Engineer: A valine with an aspartate right beside it stands out in the site on this target, a STAS/SEC14 domain-containing protein from Thalassotalea.

The target sequence is: MLYRLSFGYIKKLSENTAEVIVNNNVTFTLEMVEEYETFLQQHYSNKLGILVNKINRYTYTPEAQLCIGSLSNIAAFAIVHYHPFDAKQTNILAHARSVDKLNMKTFDGYQLGRECALNWLKLELQNCHS

The starting nanobody is: QVKLEESGGGLVQAGGSLRLSCAASGSISSVDKMGWFRQAPGKEREFVADIRLSDGGTYYADSVKGRFTIYRDNYKNTVYLQMNSLKPEDTAVYYCNALKLKLREVYWGQGTQVTVSS

In silico complex, binder last:
């Protein structure tokens, strides 16, 4: 199932996994974080794995960097990169959130990264359920 | 509401030190983290350091690690950024922030200018 939001779209891949795609040239704001997390709360009640598929170039405001991914039921974030810009943006977010110890892992989209990311999310979700 | 007041900025020569202060007031009991971002002319505001108030855990951007130290005063609701071995690249407006994570509320100070001359 594909759901359109103000910043892009979310695909419900399973009862425990969502794929997020942000539109090109978006500056992801705190209002978009609220929209995104409200959607996740409405559609998922159990432990959740997030696939962030960076097929487009986008950035985060400082407020969004500080707040995104804070839902307690998010077990893991798998980040798929296609461009050095994506890696830079992911590093900026990771540094701002390192104290929070977010469970994040990056994958190279040109080397089966999406498939590897989904497999990794499945393993992380099994570990949290045990 | 949370009010943040930065101080301690100024002009310093390369290799010098400054200590920034950020005093928090208002509804501060639900603040989870405090930290610092900086913005150089023509650049995006970037993360510098933060501290989690519950356990004192800290983190630093790679560009400042080993030179900057963030710490808090438990009695004054104040966070400090000790900046040592300053470089011209550290020249920026430094902004304190406070985060109420569950409410998704981010508060910013007005900024304090740090200028490092060669």
């Amino acid at each position: 199932m594909l759901y359109r939001l103000s910043f892009g779209y979310i695909k419900k891949l399973s009862e425990n996994t969502a794929e997020v795609i942000v539109n090109n040239n978006v500056t992801f704001t705190l209002e978009m974080v609220e929209e995104y997390e409200t959607f996740l709360q409405q559609h998922y009640s159990n432990k959740l794995g997030i696939l962030v598929n960076k097929i487009n170039r986008y950035t985060y405001t400082p407020e969004a960097q500080l707040c995104i991914g804070s839902l307690s039921n998010i077990a893991a974030f798998a980040i798929v990169h296609y461009h050095p810009f994506d890696a830079k943006q992911t590093n900026i977010l990771a540094h701002a959130r390192s104290v929070d110890k977010l469970n994040m892992k990056t994958f190279d989209g040109y080397q089966l990264g999406r498939e590897c990311a989904l497999n990794w999310l499945k393993l992380e979700l099994q570990n949290c359920h045990s | 509401q949370v009010k943040l007041e930065e101080s301690g900025g100024g002009l310093v020569q390369a290799g010098g030190s400054l200590r920034l202060s950020c005093a928090a007031s208002g509804s501060i009991s639900s603040v989870d983290k405090m930290g610092w971002f900086r913005q150089a002319p023509g650049k995006e505001r970037e993360f510098v350091a933060d501290i989690r108030l519950s356990d004192g855990g800290t983190y630093y951007a790679d560009s400042v690690k080993g030179r900057f130290t963030i710490y808090r005063d438990n009695y004054k609701n104040t966070v400090y950024l000790q900046m040592n071995s300053l470089k011209p690249e550290d020249t920026a407006v430094y902004y304190c922030n406070a985060l109420k994570l569950k409410l998704r509320e981010v508060y910013w100070g007005q900024g304090t200018q740090v200028t490092v001359s060669s």

How do they meet?

Analyst: Every structure and outcome here is a computed prediction, with no experiment behind it. Numbering each chain sequentially, that pair is target Val99 and Asp100, met by the binder's CDR2 and CDR1. CDR3 and framework residues cover target Pro62, Glu63 and Leu66, and CDR3 reaches on to Glu37.

Engineer: What does K33R+G56D do?

Analyst: It is predicted to improve binding and becomes the current lead. In CDR1, Arg33 keeps the lysine's salt bridge to target Asp100, still near the positive Arg97, and adds contact with Val99 and a hydrogen bond to Leu66's backbone. CDR2 position 56 has no lasting contact either way. Arginine's reach may explain the gain, but the mutations aren't separated.

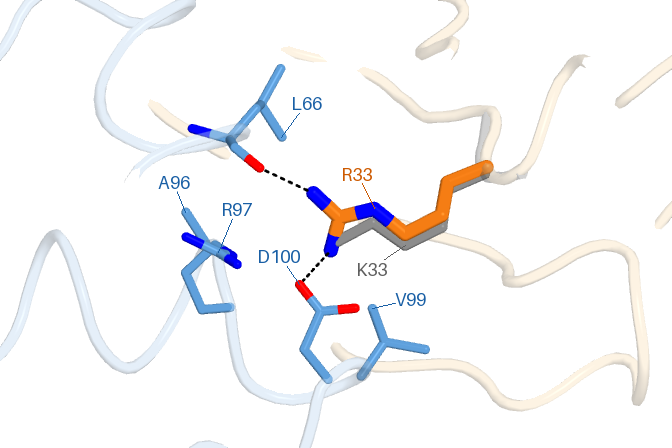
K33R near target Leu66, Arg97, Val99 and Asp100, with the old side chain gray, the new one orange and target residues blue. In every panel, a dashed line is a polar contact in that particular model; the description keeps to bonds found in a majority of the models.

Engineer: And L99F, in CDR3?

Analyst: That is predicted to impair binding severely. Binder Leu99 only grazes target Leu66 and Cys67, yet with phenylalanine no reliable complex emerges. The space may not accommodate a rigid ring.

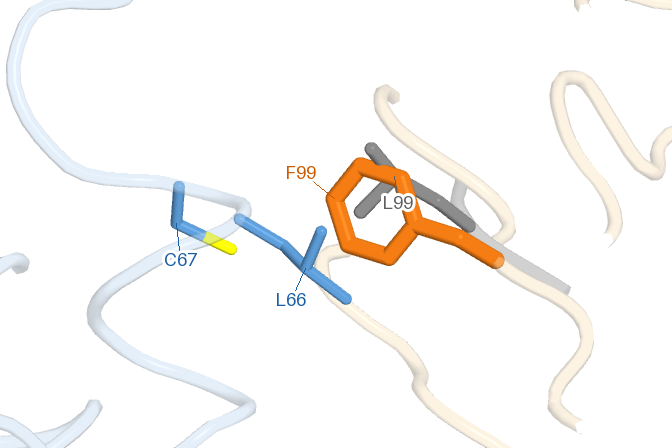
L99F beside target Leu66 and Cys67.

Engineer: How does R52N+K102P fare?

Analyst: The pair is predicted to impair binding greatly. CDR2's Arg52 lies against target Val99 and hydrogen-bonds to its backbone, while CDR3's Lys102 has no stable partner. The variant can't be placed with confidence. Asparagine may be too short, or proline may distort CDR3.

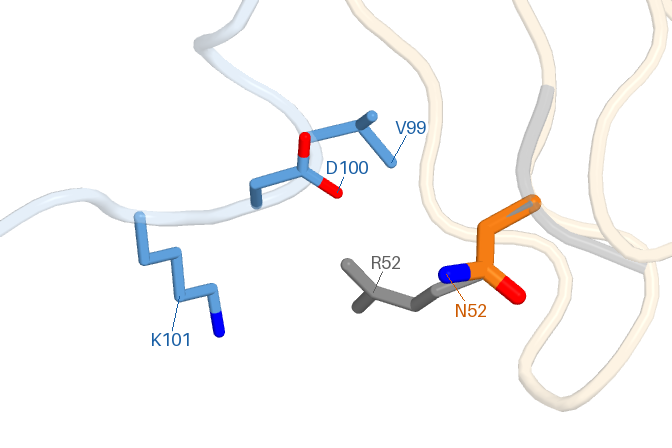
R52N overlaid on the earlier pose, with target Val99, Asp100 and Lys101.

Engineer: What about Y59L+L99D?

Analyst: It is predicted to impair binding sharply, leaving no dependable pose. CDR2 gives up the Tyr59 ring that rests on target Ser98 and Val99, and CDR3 gains a charge near the nonpolar target Leu66. Burying that charge could be costly, though either mutation may contribute.

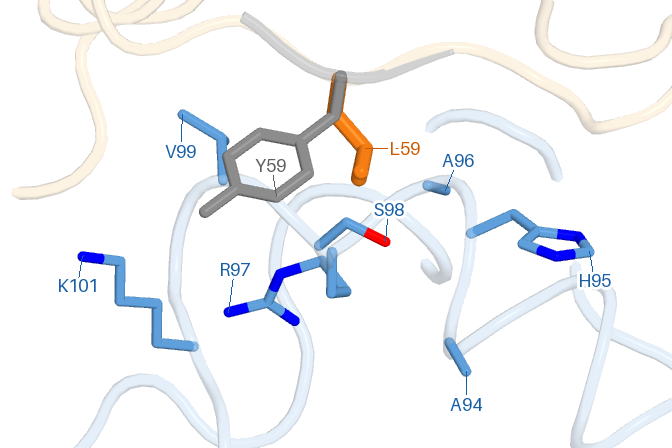
Y59L overlaid on the earlier pose, with target His95, Ser98 and Val99.

Engineer: What comes of S30G+L101F?

Analyst: This step is predicted to improve binding, and both mutations join the current lead. In CDR3, Phe101 sits against target Ser70, as leucine does, and CDR1 position 30 makes no steady contact before or after. The contacts don't explain the gain; a broader ring or a more flexible loop might.

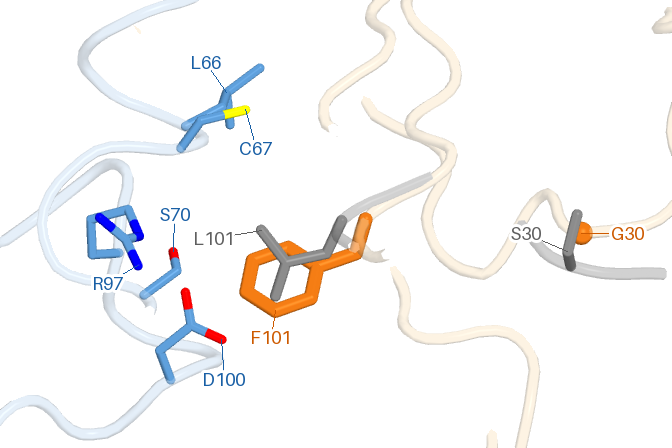
S30G+L101F with target Leu66, Cys67, Ser70, Arg97 and Asp100.

Engineer: And R104S+V106N, both in CDR3?

Analyst: Together they are predicted to impair binding heavily. Binder Arg104 forms a salt bridge with target Glu37 and leans on Cys67 and Ser70, while binder Val106 covers target Glu63 and Leu66. The variant has no convincing placement, plausibly because short polar side chains replace both a charge pair and a nonpolar contact.

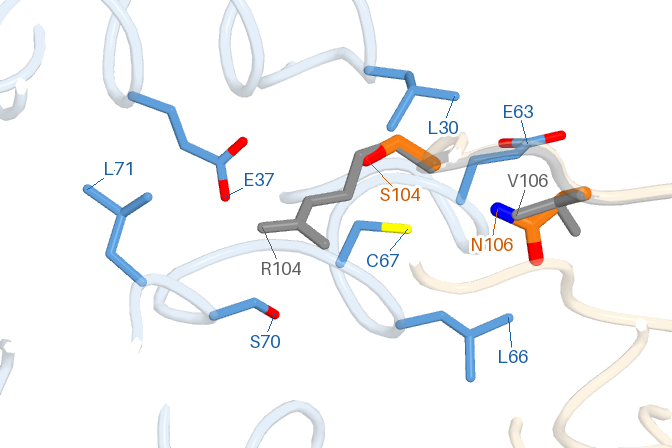
R104S+V106N overlaid on the earlier pose, with target Glu37, Glu63, Leu66 and Cys67.

Engineer: Where does R33K+F101M land?

Analyst: It is predicted to impair binding badly, and the pose becomes uncertain. The mutations replace the arginine at target Val99 and Asp100 and the ring at target Ser70. Since lysine makes the Asp100 salt bridge in the starting design, the contacts don't account for so large a loss.

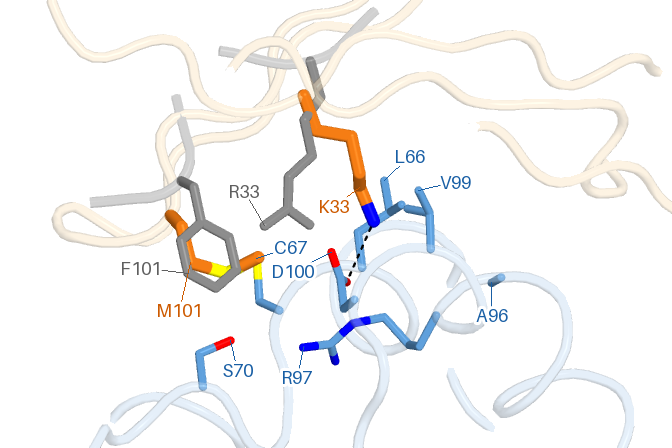
R33K+F101M with target Ser70, Arg97, Val99 and Asp100.

Engineer: What happens with F101L+R104K?

Analyst: That is predicted to impair binding, so the current lead stays. Binder Leu101 touches target Cys67 as well as Ser70. Binder Lys104 keeps the bridge to target Glu37 and the Cys67 contact, but trades Ser70 for Leu30 and Glu34. Preserving the charge pair apparently isn't enough, though either mutation could be responsible.

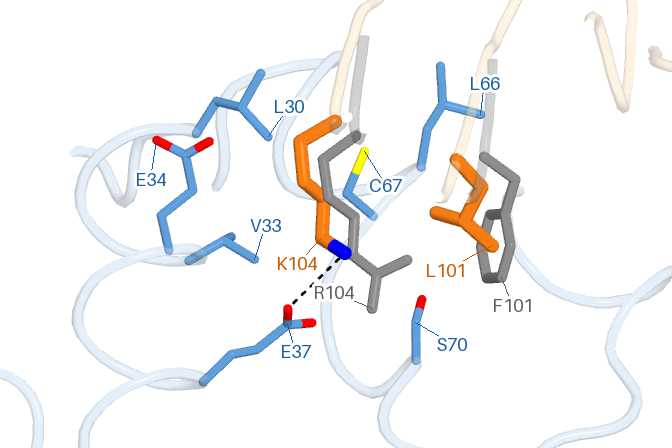
F101L+R104K with target Leu30, Glu34, Glu37, Cys67 and Ser70.

Engineer: And R52K+K102P?

Analyst: This pair is predicted to impair binding severely, with no trustworthy complex. Lysine keeps binder Arg52's charge but may not reproduce its hydrogen bond to the target Val99 backbone. The proline also appears in R52N+K102P, so it could explain both losses.

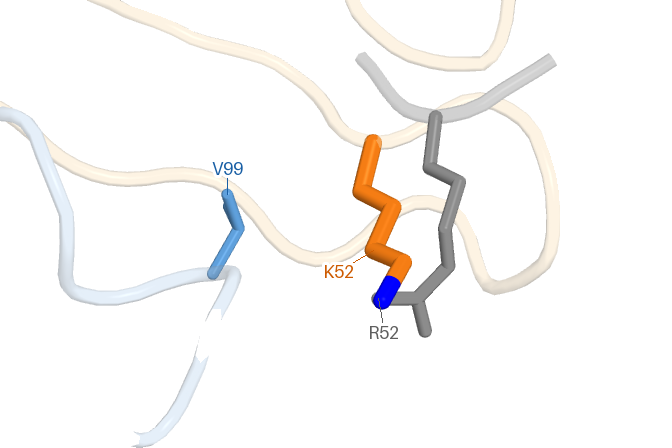
R52K beside target Val99.

Engineer: What does R33P+Y59F give?

Analyst: It is predicted to impair binding greatly, and no clear pose remains. Proline can't bridge to target Asp100 and may strain CDR1. Phenylalanine removes only the hydroxyl from the ring at target Ser98 and Val99. Proline seems the likelier cause, on chemistry alone.

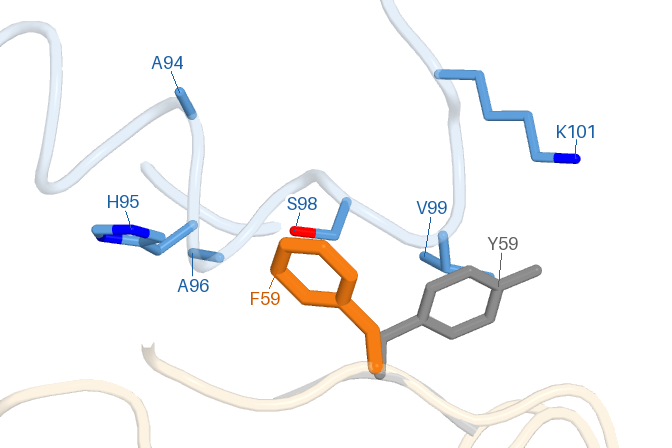
Y59F overlaid on the earlier pose, with target His95, Ser98 and Val99.

Engineer: How about R33N+R104Y?

Analyst: The combination is predicted to impair binding drastically. It removes the binder's salt bridges from these positions to target Asp100 and Glu37, and the nanobody finds no settled placement. Neutral side chains probably serve those acidic spots poorly.

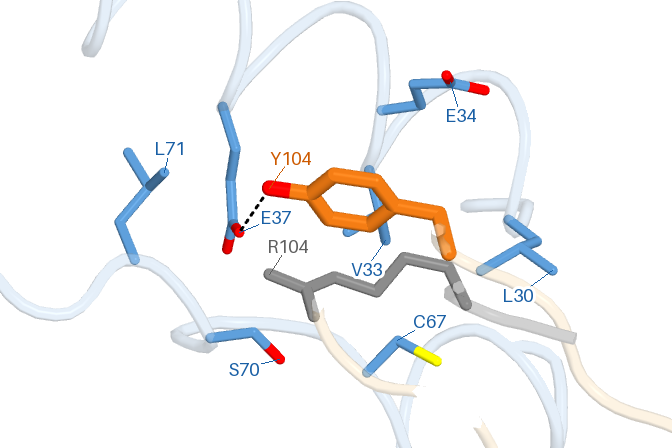
R104Y with target Glu34, Glu37, Cys67 and Ser70.

Engineer: And R33N+N97F?

Analyst: This one is predicted to impair binding. Binder Asn33 loses the bridge to target Asp100 and just brushes Val99. In CDR3, Phe97 rests on target Leu66, which asparagine hardly reaches. Elsewhere, binder Arg104 gains contact with target Glu34, and framework Asp62 loses its hydrogen bond to target His95. The added packing seems not to repay the lost polar bonds.

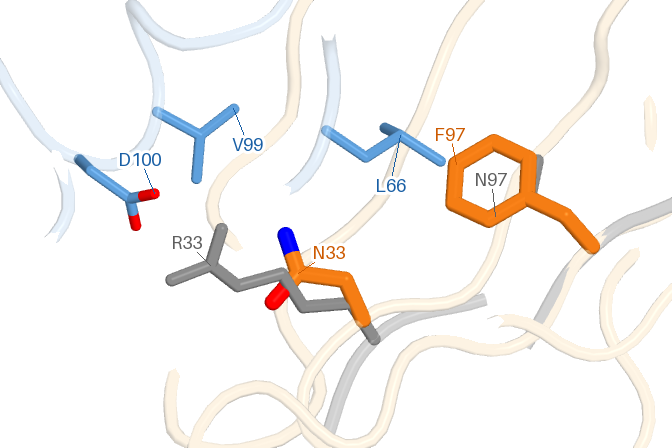
R33N+N97F with target Leu66, Val99 and Asp100.

Engineer: What does L99I do alone?

Analyst: It is predicted to impair binding severely. Leucine's light touch on target Leu66 and Cys67 gives way to an unresolved pose. Isoleucine is the same size but branches nearer the backbone, so, taken with L99F, this suggests that shape matters here, perhaps for supporting CDR3.

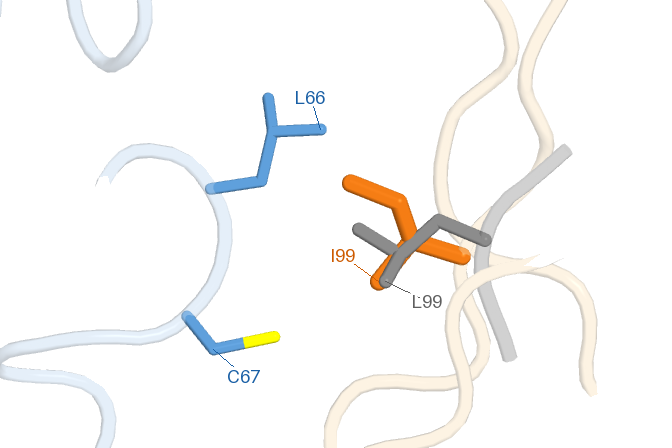
L99I beside target Leu66 and Cys67.

Engineer: And Y59G?

Analyst: Y59G is predicted to improve binding and is carried into the current lead. Where tyrosine presses on target Ser98 and Val99, glycine only skims them. Less contact doesn't itself explain a gain; removing the ring may let CDR2 settle more comfortably against that helix.

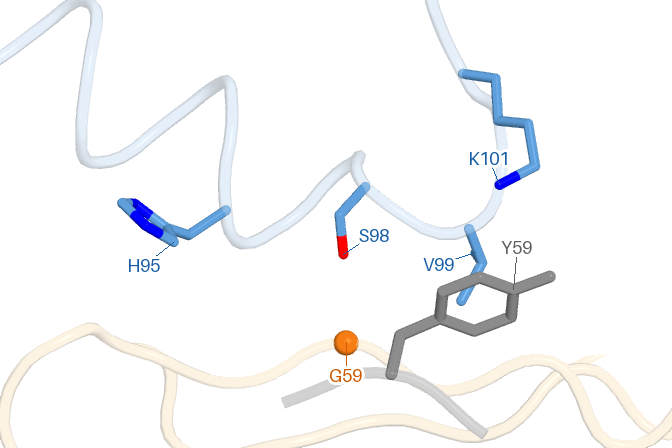
Y59G with target His95, Ser98, Val99 and Lys101.

Engineer: What follows from G59L+L99V?

Analyst: They are predicted to impair binding greatly, despite new contacts. Binder Leu59 meets target His95, Ala96 and Val99. Binder Val99 and Trp108 lie against target Leu66, whose backbone gains a hydrogen bond from binder Arg33. However, binder Asp62 loses its bond to target His95. Bulk at 59 may shift the fit, or valine may share isoleucine's branching problem.

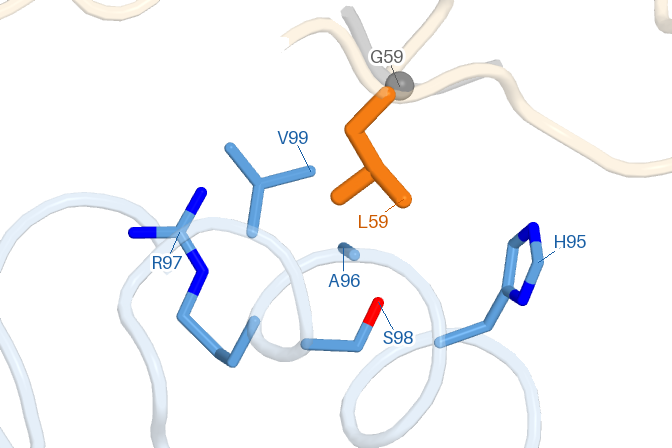
G59L with target His95, Ala96, Ser98 and Val99.

Engineer: How does R52G+G59L do?

Analyst: It is predicted to impair binding sharply, yielding no credible pose. In the current lead, binder Arg52 both holds target Val99 and forms a salt bridge with Asp100. Glycine removes that side chain, but leucine again adds bulk near target Ser98, so the cause is unsettled.

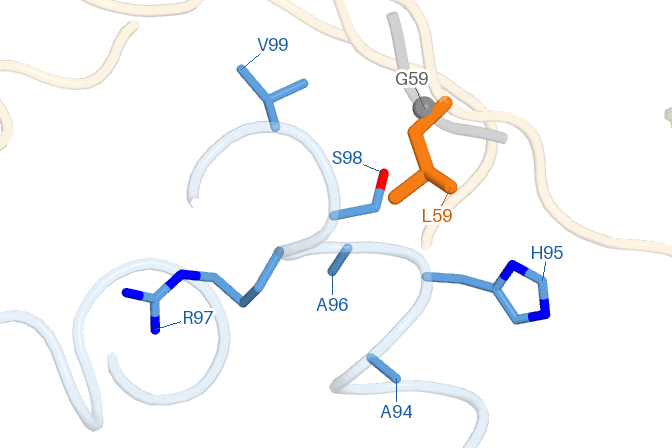
G59L beside the target stretch from Ala94 to Val99.

Engineer: What about R33L?

Analyst: On its own, it is predicted to impair binding. Leucine makes only glancing contact with target Leu66 and Val99 and can't pair with Asp100. Arginine's salt bridge and packing appear to outweigh any repulsion from target Arg97.

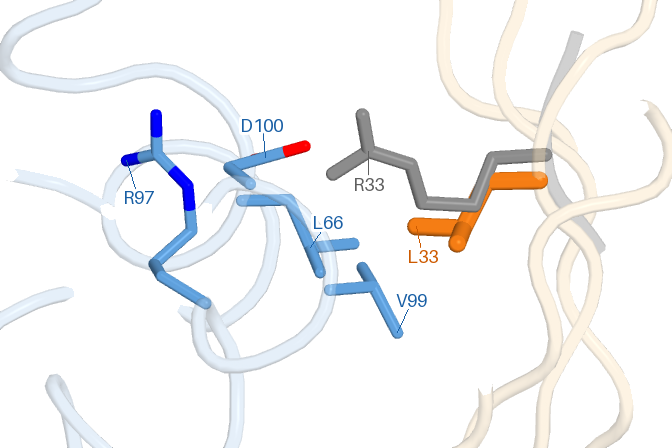
R33L with target Leu66, Arg97, Val99 and Asp100.

Engineer: And T58I+G59F, in CDR2?

Analyst: That step is predicted to impair binding heavily. Binder Ile58 loses threonine's faint contact with target Ser98 and Val99, while binder Phe59 settles onto them. This fits the idea that a ring at 59 is unhelpful, although losing the threonine may also matter.

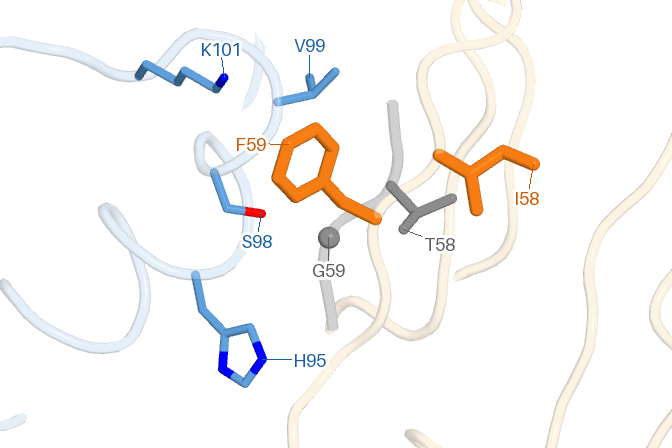
T58I+G59F with target His95, Ser98, Val99 and Lys101.

Engineer: Which design comes out best overall?

Analyst: The one carrying S30G+K33R+G56D+Y59G+L101F, which has a confidently modelled interface and is predicted to bind far better than the start.

Its sequence is: QVKLEESGGGLVQAGGSLRLSCAASGSISGVDRMGWFRQAPGKEREFVADIRLSDDGTGYADSVKGRFTIYRDNYKNTVYLQMNSLKPEDTAVYYCNALKFKLREVYWGQGTQVTVSS

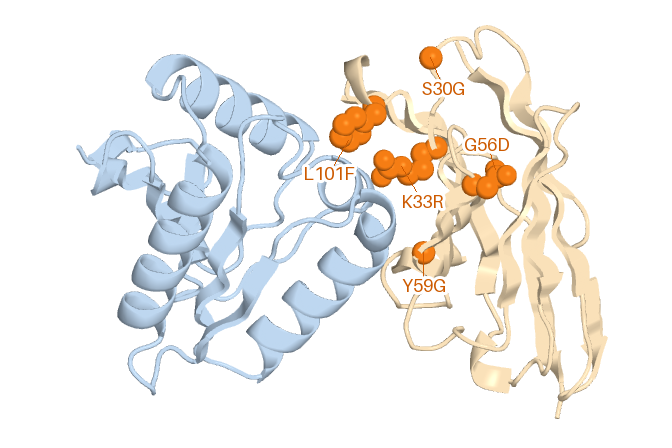
The whole final complex, with the target pale blue, the binder pale orange and side chains that differ from the start as orange spheres.

Engineer: So what does this target want from a binder?

Analyst: The predictions favor long, positive side chains at its acidic spots: binder Arg33 and Arg52 at target Val99 and Asp100, and binder Arg104 at target Glu37. The case is clearest for Arg33, since the other two change only alongside further mutations.

They also favor leucine at binder position 99 and glycine over tyrosine at 59. Nonpolar and aromatic side chains supply the cover, with binder Phe101 at target Ser70 and binder Val106 at target Glu63 and Leu66. The unchanged framework contributes too: its Phe37, Arg45 and Trp108 gather around target Pro62, and its Phe47 and Asp62 meet target His95.

On the binder, the predictions argue against neutralizing those arginines, putting a ring or an early branch at 99, or restoring bulk at 59. Prolines at 33 and 102 look risky as well, though neither appears alone.